# Mutating a nanobody against a bacterial MaoC-like domain-containing protein

Target, MaoC-like domain-containing protein: MTKPVDFEAIQIGDFIPSFVRTTHFAEWNRYAAVNDEFIPIHMDDEAGRAAGNQSGAFGMGNLRLAYLVNMLRAWIGDGGEIRSLTVKYRAMNQKGDQLSCIGEITGKEIVNGSQLVHLKVDVVSQDGQSTTPGEATVALA

Starting nanobody, numbered sequentially along the chain: QVQLVESGGGLVQPGRSLRLSCAASGYTFSLHPMAWYRQAPGKQRELVASIYDEEYIYYADSVKGRFTISRDNGKNTVYLQMNSLKPEDTAVYYCNVIGFDYWGQGTQVTVSS

A model of the two together, with the target as the first chain:
Amino acid sequence: MTKPVDFEAIQIGDFIPSFVRTTHFAEWNRYAAVNDEFIPIHMDDEAGRAAGNQSGAFGMGNLRLAYLVNMLRAWIGDGGEIRSLTVKYRAMNQKGDQLSCIGEITGKEIVNGSQLVHLKVDVVSQDGQSTTPGEATVALA
Amino acid sequence: QVQLVESGGGLVQPGRSLRLSCAASGYTFSLHPMAWYRQAPGKQRELVASIYDEEYIYYADSVKGRFTISRDNGKNTVYLQMNSLKPEDTAVYYCNVIGFDYWGQGTQVTVSS
Repeated sequence: MTKPVDFEAIQIGDFIPSFVRTTHFAEWNRYAAVNDEFIPIHMDDEAGRAAGNQSGAFGMGNLRLAYLVNMLRAWIGDGGEIRSLTVKYRAMNQKGDQLSCIGEITGKEIVNGSQLVHLKVDVVSQDGQSTTPGEATVALA
Repeated sequence: QVQLVESGGGLVQPGRSLRLSCAASGYTFSLHPMAWYRQAPGKQRELVASIYDEEYIYYADSVKGRFTISRDNGKNTVYLQMNSLKPEDTAVYYCNVIGFDYWGQGTQVTVSS
């Protein structure tokens, strides 16, 4: 059940609700089929090892980015808008990793009537490793 | 602001059980995954188990089948039931919110005959 975000109640340092997924070939193959993104390093262990991952095939950075969009969309609701989302892909996502999207509020402001919220975001593995650090700005409805 | 207080550690014989508790405050507990980590002398801190909800639970291979993580969102508490304890489980155990850089003092678990 989703409540509208109350701009006045937001405090700097608040964390928005997490978004959590476990990924392996099933999740990667679904992503590939939906997005027409069939790249051997995500599908074939020999290709993954040739690309530098000793464990073989590894997850897409773009899938982790999509998870961050899901986290932000779930928070701001249908009426909200992601104004910007910028990330770096810093680590490979291994088979079976449990990925937790996190978002920390770093600022809020009103610009031309729009209620903007600024966030520091990341996708963190079960071991606490930062894989997809970045920043976002969203507009509340 | 975020505070995490671990408890329930102790000295026990191999094969026995302990239940750890972690009281959390300063954030909305139910919205975030919780984890137990441990650190033995001279070793790096390692993940033991994590829980977001009933669908997203993780265990390190070394503890699967022996340890059970659970949470009570009404009490803002995460638990670690540790059965069939072995000497290699000896460590300081910490709870943590995955991705947060807030750590308590931990609770010592020592498994020795």

All structures and binding outcomes here are computed, not measured.

## 1. L31R/S50F/Y52P

If you make L31R/S50F/Y52P in the starting nanobody, predicted binding drops sharply. In the parent, CDR1 residue L31 rests on target P17 and forms a backbone hydrogen bond with target S18. In CDR2, S50 hydrogen-bonds to target Q98, while Y52 bonds to the target's S18 backbone and covers its V20. The mutant cannot be placed reliably, so its contacts are unknown, though neither phenylalanine nor proline has a hydroxyl to preserve those side-chain bonds.

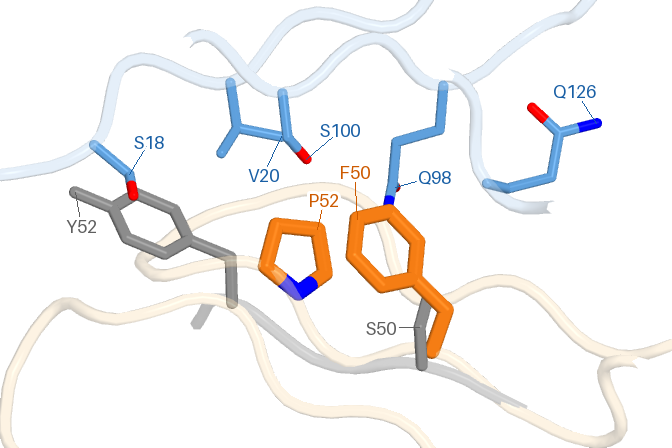
Y52P and S50F overlaid on the parent's pose near target S18, V20 and Q98, with old side chains gray, new ones orange and target residues blue. In every panel, a dashed line is a polar contact in that particular model; some don't hold up in repeat predictions, and the text doesn't count them.

## 2. H32Q

After H32Q, predicted affinity is higher. This CDR1 histidine hydrogen-bonds to target S18; the glutamine instead bonds to the backbone of target I16 and lies against target F15. Its flexible amide may reach that backbone more easily than a ring can. Binder V2 and Y27 also settle onto target F15, and binder Y56 reaches target Q98, although binder P33 leaves target V20. This design becomes the parent.

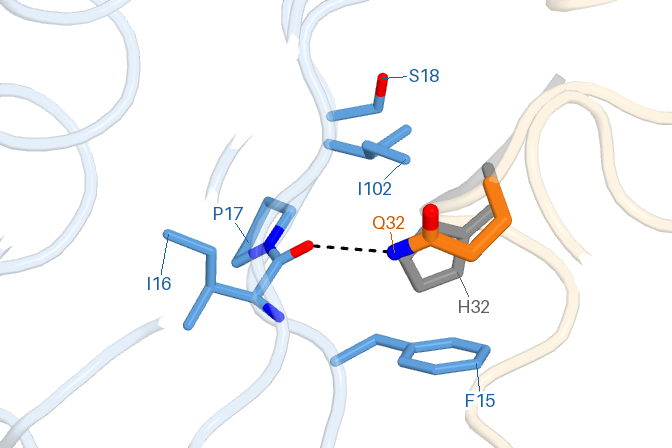
H32Q beside target F15, I16, P17 and S18.

## 3. L31T/D53N

The prediction for L31T/D53N places it far above the parent. T31 keeps leucine's contact with target P17 and its backbone bond to target S18, while CDR2 position 53 has no consistent contact before or after. Elsewhere, framework Y37 gains a hydrogen bond to the backbone of target D127, and binder I98 loses target V124. These shifts do not clearly explain so large a gain, and neither mutation can be credited alone. Both are carried forward.

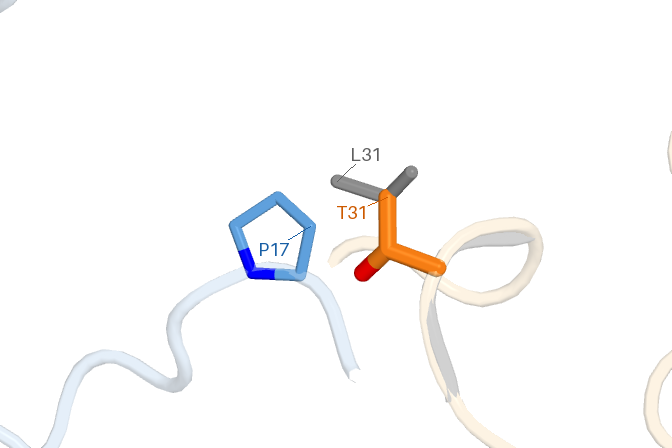
L31T beside target P17.

## 4. Y58K

Judged against the parent, Y58K greatly diminishes predicted binding. The CDR2 tyrosine lies against target Q126. Lysine keeps that contact and adds a hydrogen bond to the backbone of target G96, but the bond from binder Y37 to target D127 disappears. A broad ring probably supports this edge of the interface better than a flexible, charged chain, even one that makes an extra bond. The parent stays.

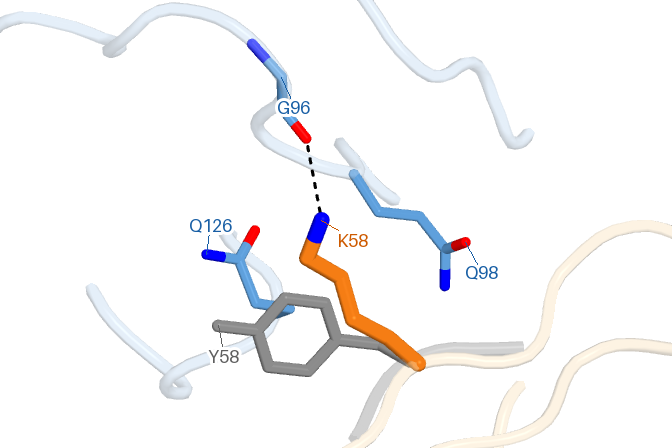
Y58K among target G96, Q98 and Q126.

## 5. T31K/Y52L/I57T

In silico, T31K/Y52L/I57T should lower affinity substantially. K31 retains the contacts with target P17 and S18, and CDR2 position 57 only grazes target Q98 with either side chain. L52 still meets target V20 but cannot make tyrosine's bond to the target S18 backbone. The lost bond, the lost ring or the added charge could each contribute, and this design does not separate them.

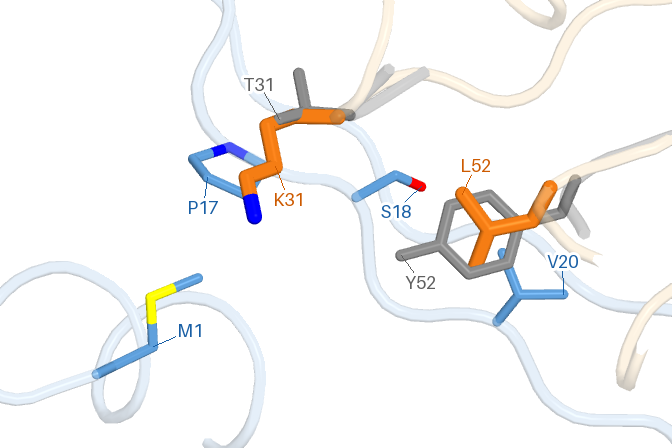
T31K and Y52L near target P17, S18 and V20.

## 6. Q32A/P33V/Y58Q

Q32A/P33V/Y58Q yields a binder predicted to grip the target far less firmly than the parent. No dependable pose emerges. In the parent, Q32 engages target F15 and I16, P33 sits against target S18, and Y58 covers target Q126. Removing both the amide at 32 and the ring at 58 may weaken two separate supports at once.

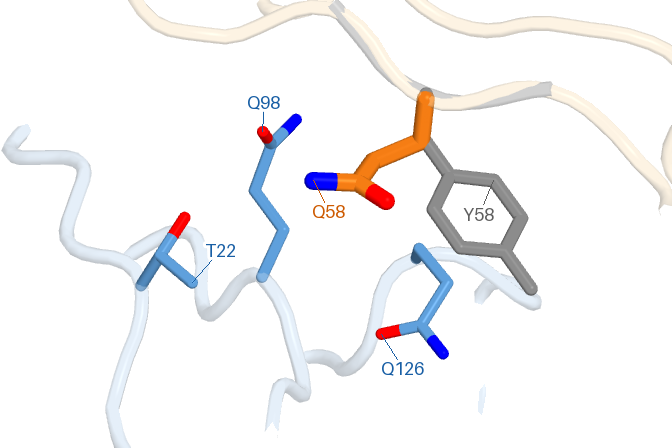
Y58Q overlaid on the parent's pose near target T22, Q98 and Q126.

## 7. P33V/Y52F/E54P

If you make P33V/Y52F/E54P, predicted binding goes up. F52 gives up the hydrogen bond to the target S18 backbone and packs against target S18 and V20, suggesting that a ring can serve here without a hydroxyl. V33 only brushes target S18, V20 and S100, and CDR2 position 54 remains without a lasting contact. Binder Q32 adds a bond to target S18, and binder I98 recovers target V124. The gain belongs to the three mutations together, and all enter the parent.

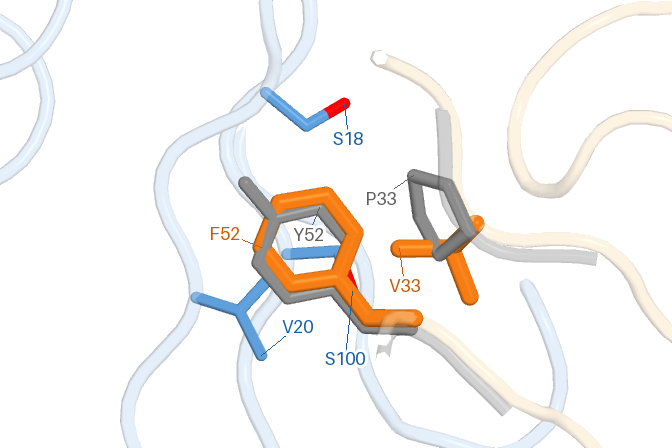
Y52F and P33V near target S18, V20 and S100.

## 8. Y102W

After Y102W, predicted affinity is lower. This CDR3 tyrosine packs against target F15, whereas tryptophan scarcely reaches it, and nearby binder F100 loses contact with target E104. The larger ring system probably fits poorly among the side chains already gathered around target F15. Y102 is retained.

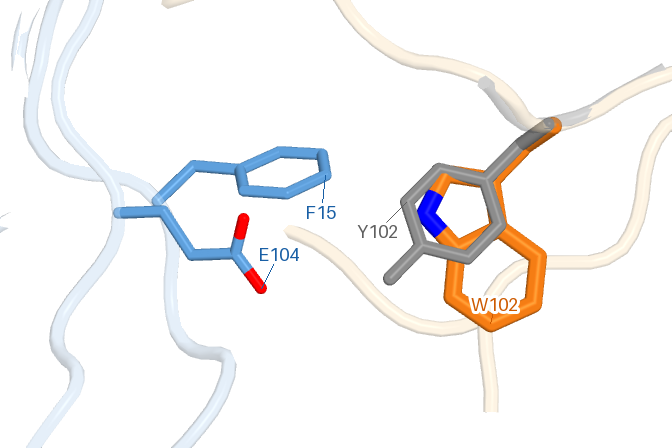
Y102W near target F15 and E104.

## 9. T31F

The prediction for T31F puts it below the parent. Phenylalanine keeps the contact with target P17 and the backbone bond to target S18, adds contact with target I16, and forms a further bond to S18 through its own backbone. These additions do not explain the decline. A bulky ring may be awkward at this point in CDR1, and T31 stays.

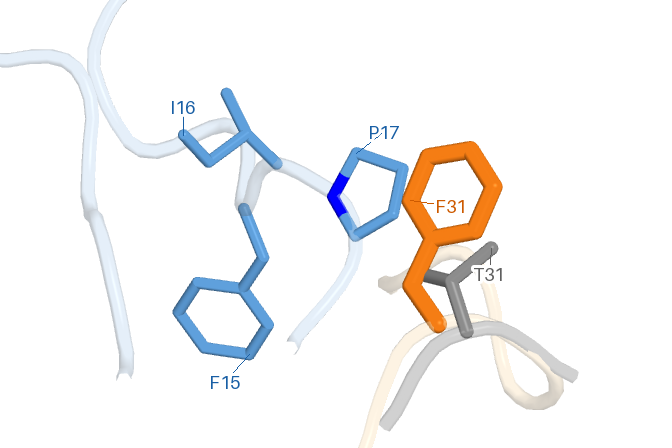
T31F beside target F15, I16 and P17.

## 10. Y56S/I98F/F100I

Relative to the parent, Y56S/I98F/F100I greatly weakens predicted binding. In CDR2, Y56 bonds to the backbone of target V20 and lies across target V20, R21 and Q98; serine barely reaches that surface. In CDR3, F98 extends isoleucine's contacts with target V124 and G128 to target S100, S125 and Q126. However, I100 keeps only target F15, losing target I102 and E104. Binder F52 also leaves target S18, and binder Y102 leaves target F15. Any benefit from F98 is hidden in the combined result.

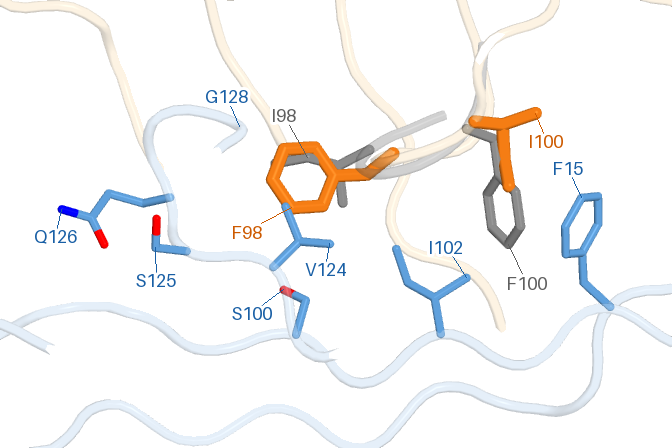
I98F and F100I near target F15, I102, V124 and Q126.

## 11. F100I

In silico, F100I alone should cut affinity sharply. Isoleucine again touches target F15 but misses target I102 and E104, and binder Y27 and Y102 both lose target F15. Hydrophobicity alone therefore seems insufficient: the flat phenyl ring appears to span the target's loop and strand while supporting neighboring aromatic residues. This mutation could account for much of the loss in design 10.

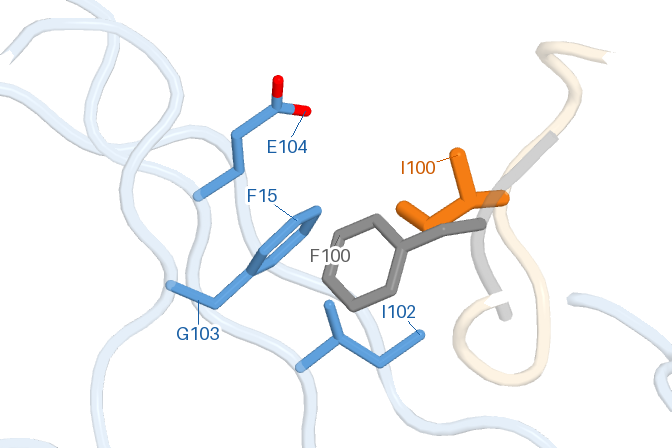
F100I near target F15, I102 and E104.

## 12. F52D/G99S

F52D/G99S gives a binder expected to hold the target much less firmly than the parent. The model finds no convincing placement. Aspartate puts a charge where the F52 ring covered target S18 and the nonpolar V20. Serine adds a side chain where CDR3 residue G99 passes lightly over target I102 and V124. Either the cost of burying a charge or crowding in the loop could be responsible.

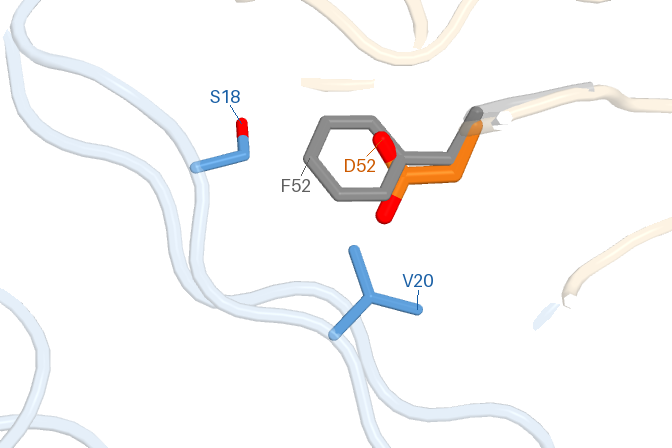
F52D overlaid on the parent's pose beside target S18 and V20.

## 13. Y27R/Y58N/I98N

If you make Y27R/Y58N/I98N, predicted binding goes down. In CDR1, R27 keeps contact with target F15 and adds a bond to the backbone of target G13. N58 stays against target Q126 and bonds to target Q98. N98, however, only skims target V124, G128 and their neighbors, where isoleucine packed. Binder F29 gains target F15, while framework L47 loses target D127. The new polar bonds apparently fail to repay the loss of nonpolar packing.

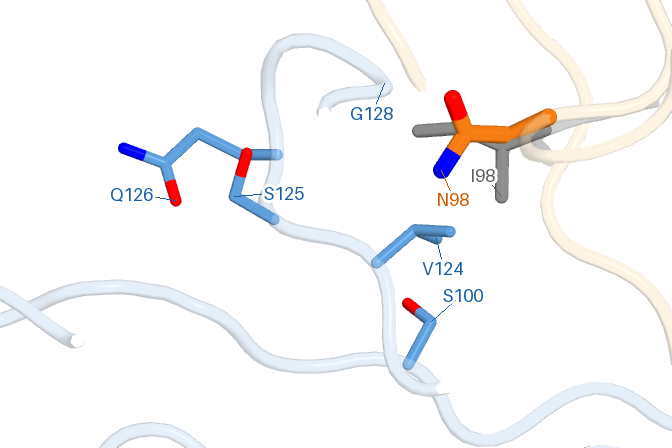
I98N near target S100, V124, Q126 and G128.

## 14. T31Q/F52Y/Y56S

After T31Q/F52Y/Y56S, predicted affinity is much lower. Q31 keeps the contacts with target P17 and S18 and adds another bond to S18 through its backbone. Y52 touches target V20 but no longer packs on target S18. S56 loses the tyrosine's contacts with target V20 and R21 and merely grazes target Q98. Since earlier parents accommodated Y52, shortening residue 56 is a likely cause, although it is not tested alone.

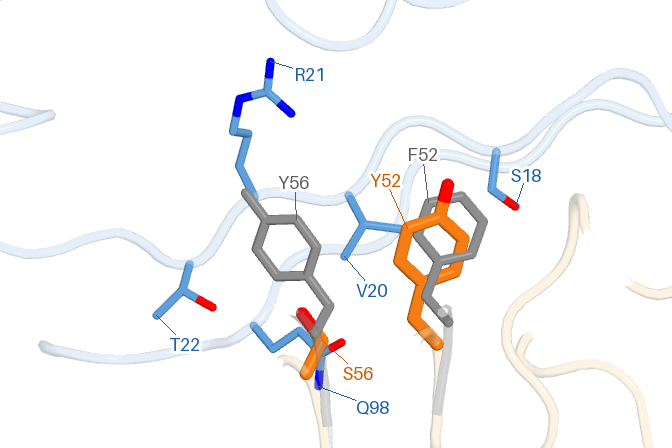
Y56S and F52Y near target S18, V20, R21 and Q98.

## 15. Y56W/Y58N

The prediction for Y56W/Y58N ranks it below the parent. The nanobody also adopts a different pose. W56 abandons target V20, R21 and Q98 for target F15, I102, E104 and K120 through D122. N58 moves from target Q126 to target G13, bonding to its backbone. These contacts reflect relocation rather than a better local fit, and suggest that one or both tyrosines help set the orientation.

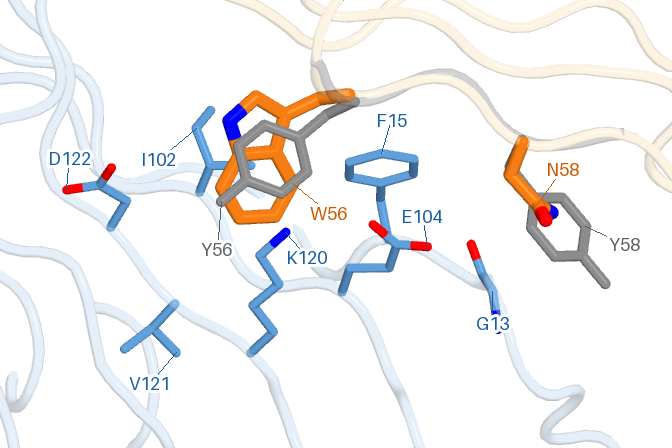
Y56W and Y58N near target G13, F15, I102 and E104, with the parent overlaid on the new pose.

## 16. F100E

Judged against the parent, F100E severely reduces predicted binding. The mutant has no reliable pose. Glutamate removes the ring that spans target F15, I102 and E104, and in the parent's arrangement would put a negative charge near two hydrophobic residues and an acidic one. As with F100I, the result points to a need for the aromatic ring.

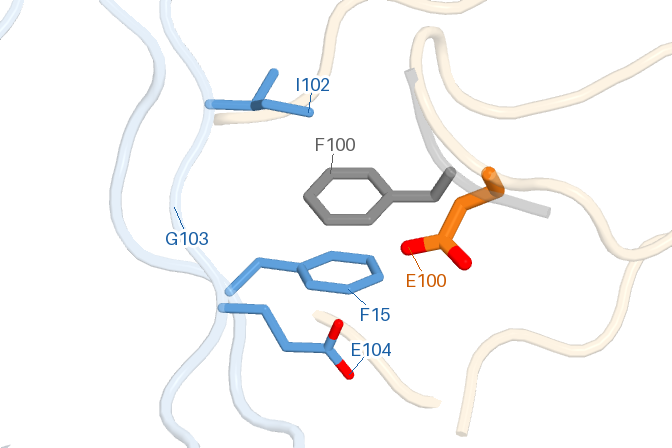
F100E overlaid on the parent's pose near target F15, I102 and E104.

## 17. Y56Q/F100G/Y102L

In silico, Y56Q/F100G/Y102L should lower affinity greatly. Q56 still touches target V20 but loses the backbone bond and the contacts with target R21 and Q98. G100 hardly meets target F15, L102 makes no stable contact, and binder V2 and Y27 lose target F15 too. Binder D101 now lies near the like-charged target E104. Removing three rings seems to erode two parts of the interface together, and the parent stays.

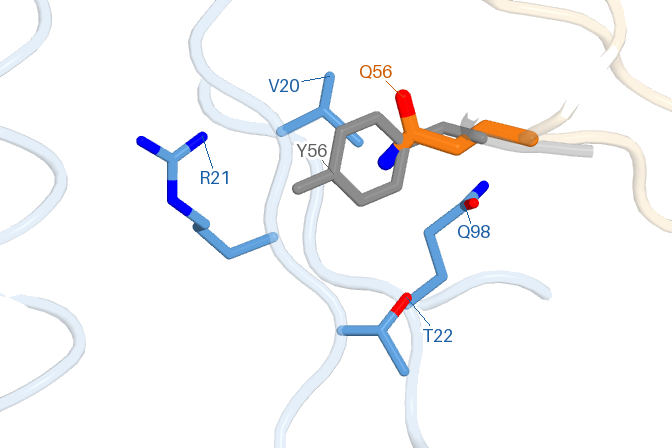
Y56Q near target V20, R21 and Q98.

## What the predictions favor

The best design is design 7, which carries L31T/H32Q/P33V/Y52F/D53N/E54P. Its interface is modelled with confidence, and it is predicted to bind far better than the starting nanobody.

Final sequence: QVQLVESGGGLVQPGRSLRLSCAASGYTFSTQVMAWYRQAPGKQRELVASIFNPEYIYYADSVKGRFTISRDNGKNTVYLQMNSLKPEDTAVYYCNVIGFDYWGQGTQVTVSS

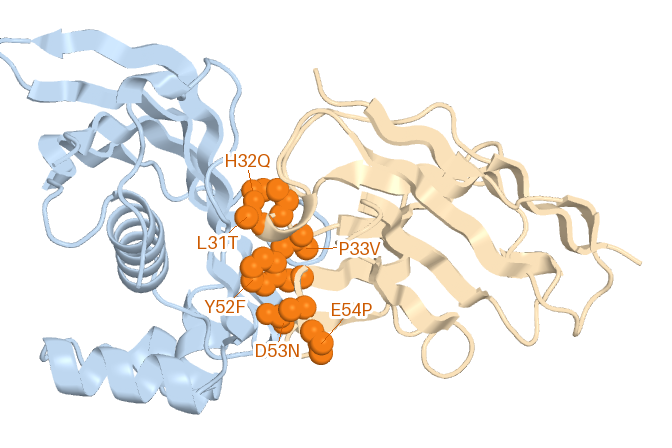
The final complex, with the target pale blue, the binder pale orange and side chains that differ from the start as orange spheres.

The predictions favor a largely nonpolar cluster around target F15, formed by binder V2, Y27, Q32, V97, F100 and Y102. Phenylalanine suits binder position 100, where it also reaches target I102 and E104, and tyrosine suits 102 better than tryptophan.

Along target I16 to S18, they favor hydrogen bonds from a glutamine at binder position 32 and from the backbone at 31, where compact threonine does better than phenylalanine. Around target V20, the evidence comes from combined mutations and points to a ring at binder position 52 and tyrosine at 56. Near target V124 to G128, the favored arrangement uses binder Y58, a nonpolar I98, and framework Y37 and L47.

The changes to avoid are an aliphatic or acidic residue at binder position 100, lysine at 58, extra bulk at 31 or 102, and probably a short side chain at 56 or a charge at 52. On this target, an added hydrogen bond is seldom predicted to make up for a well-placed ring.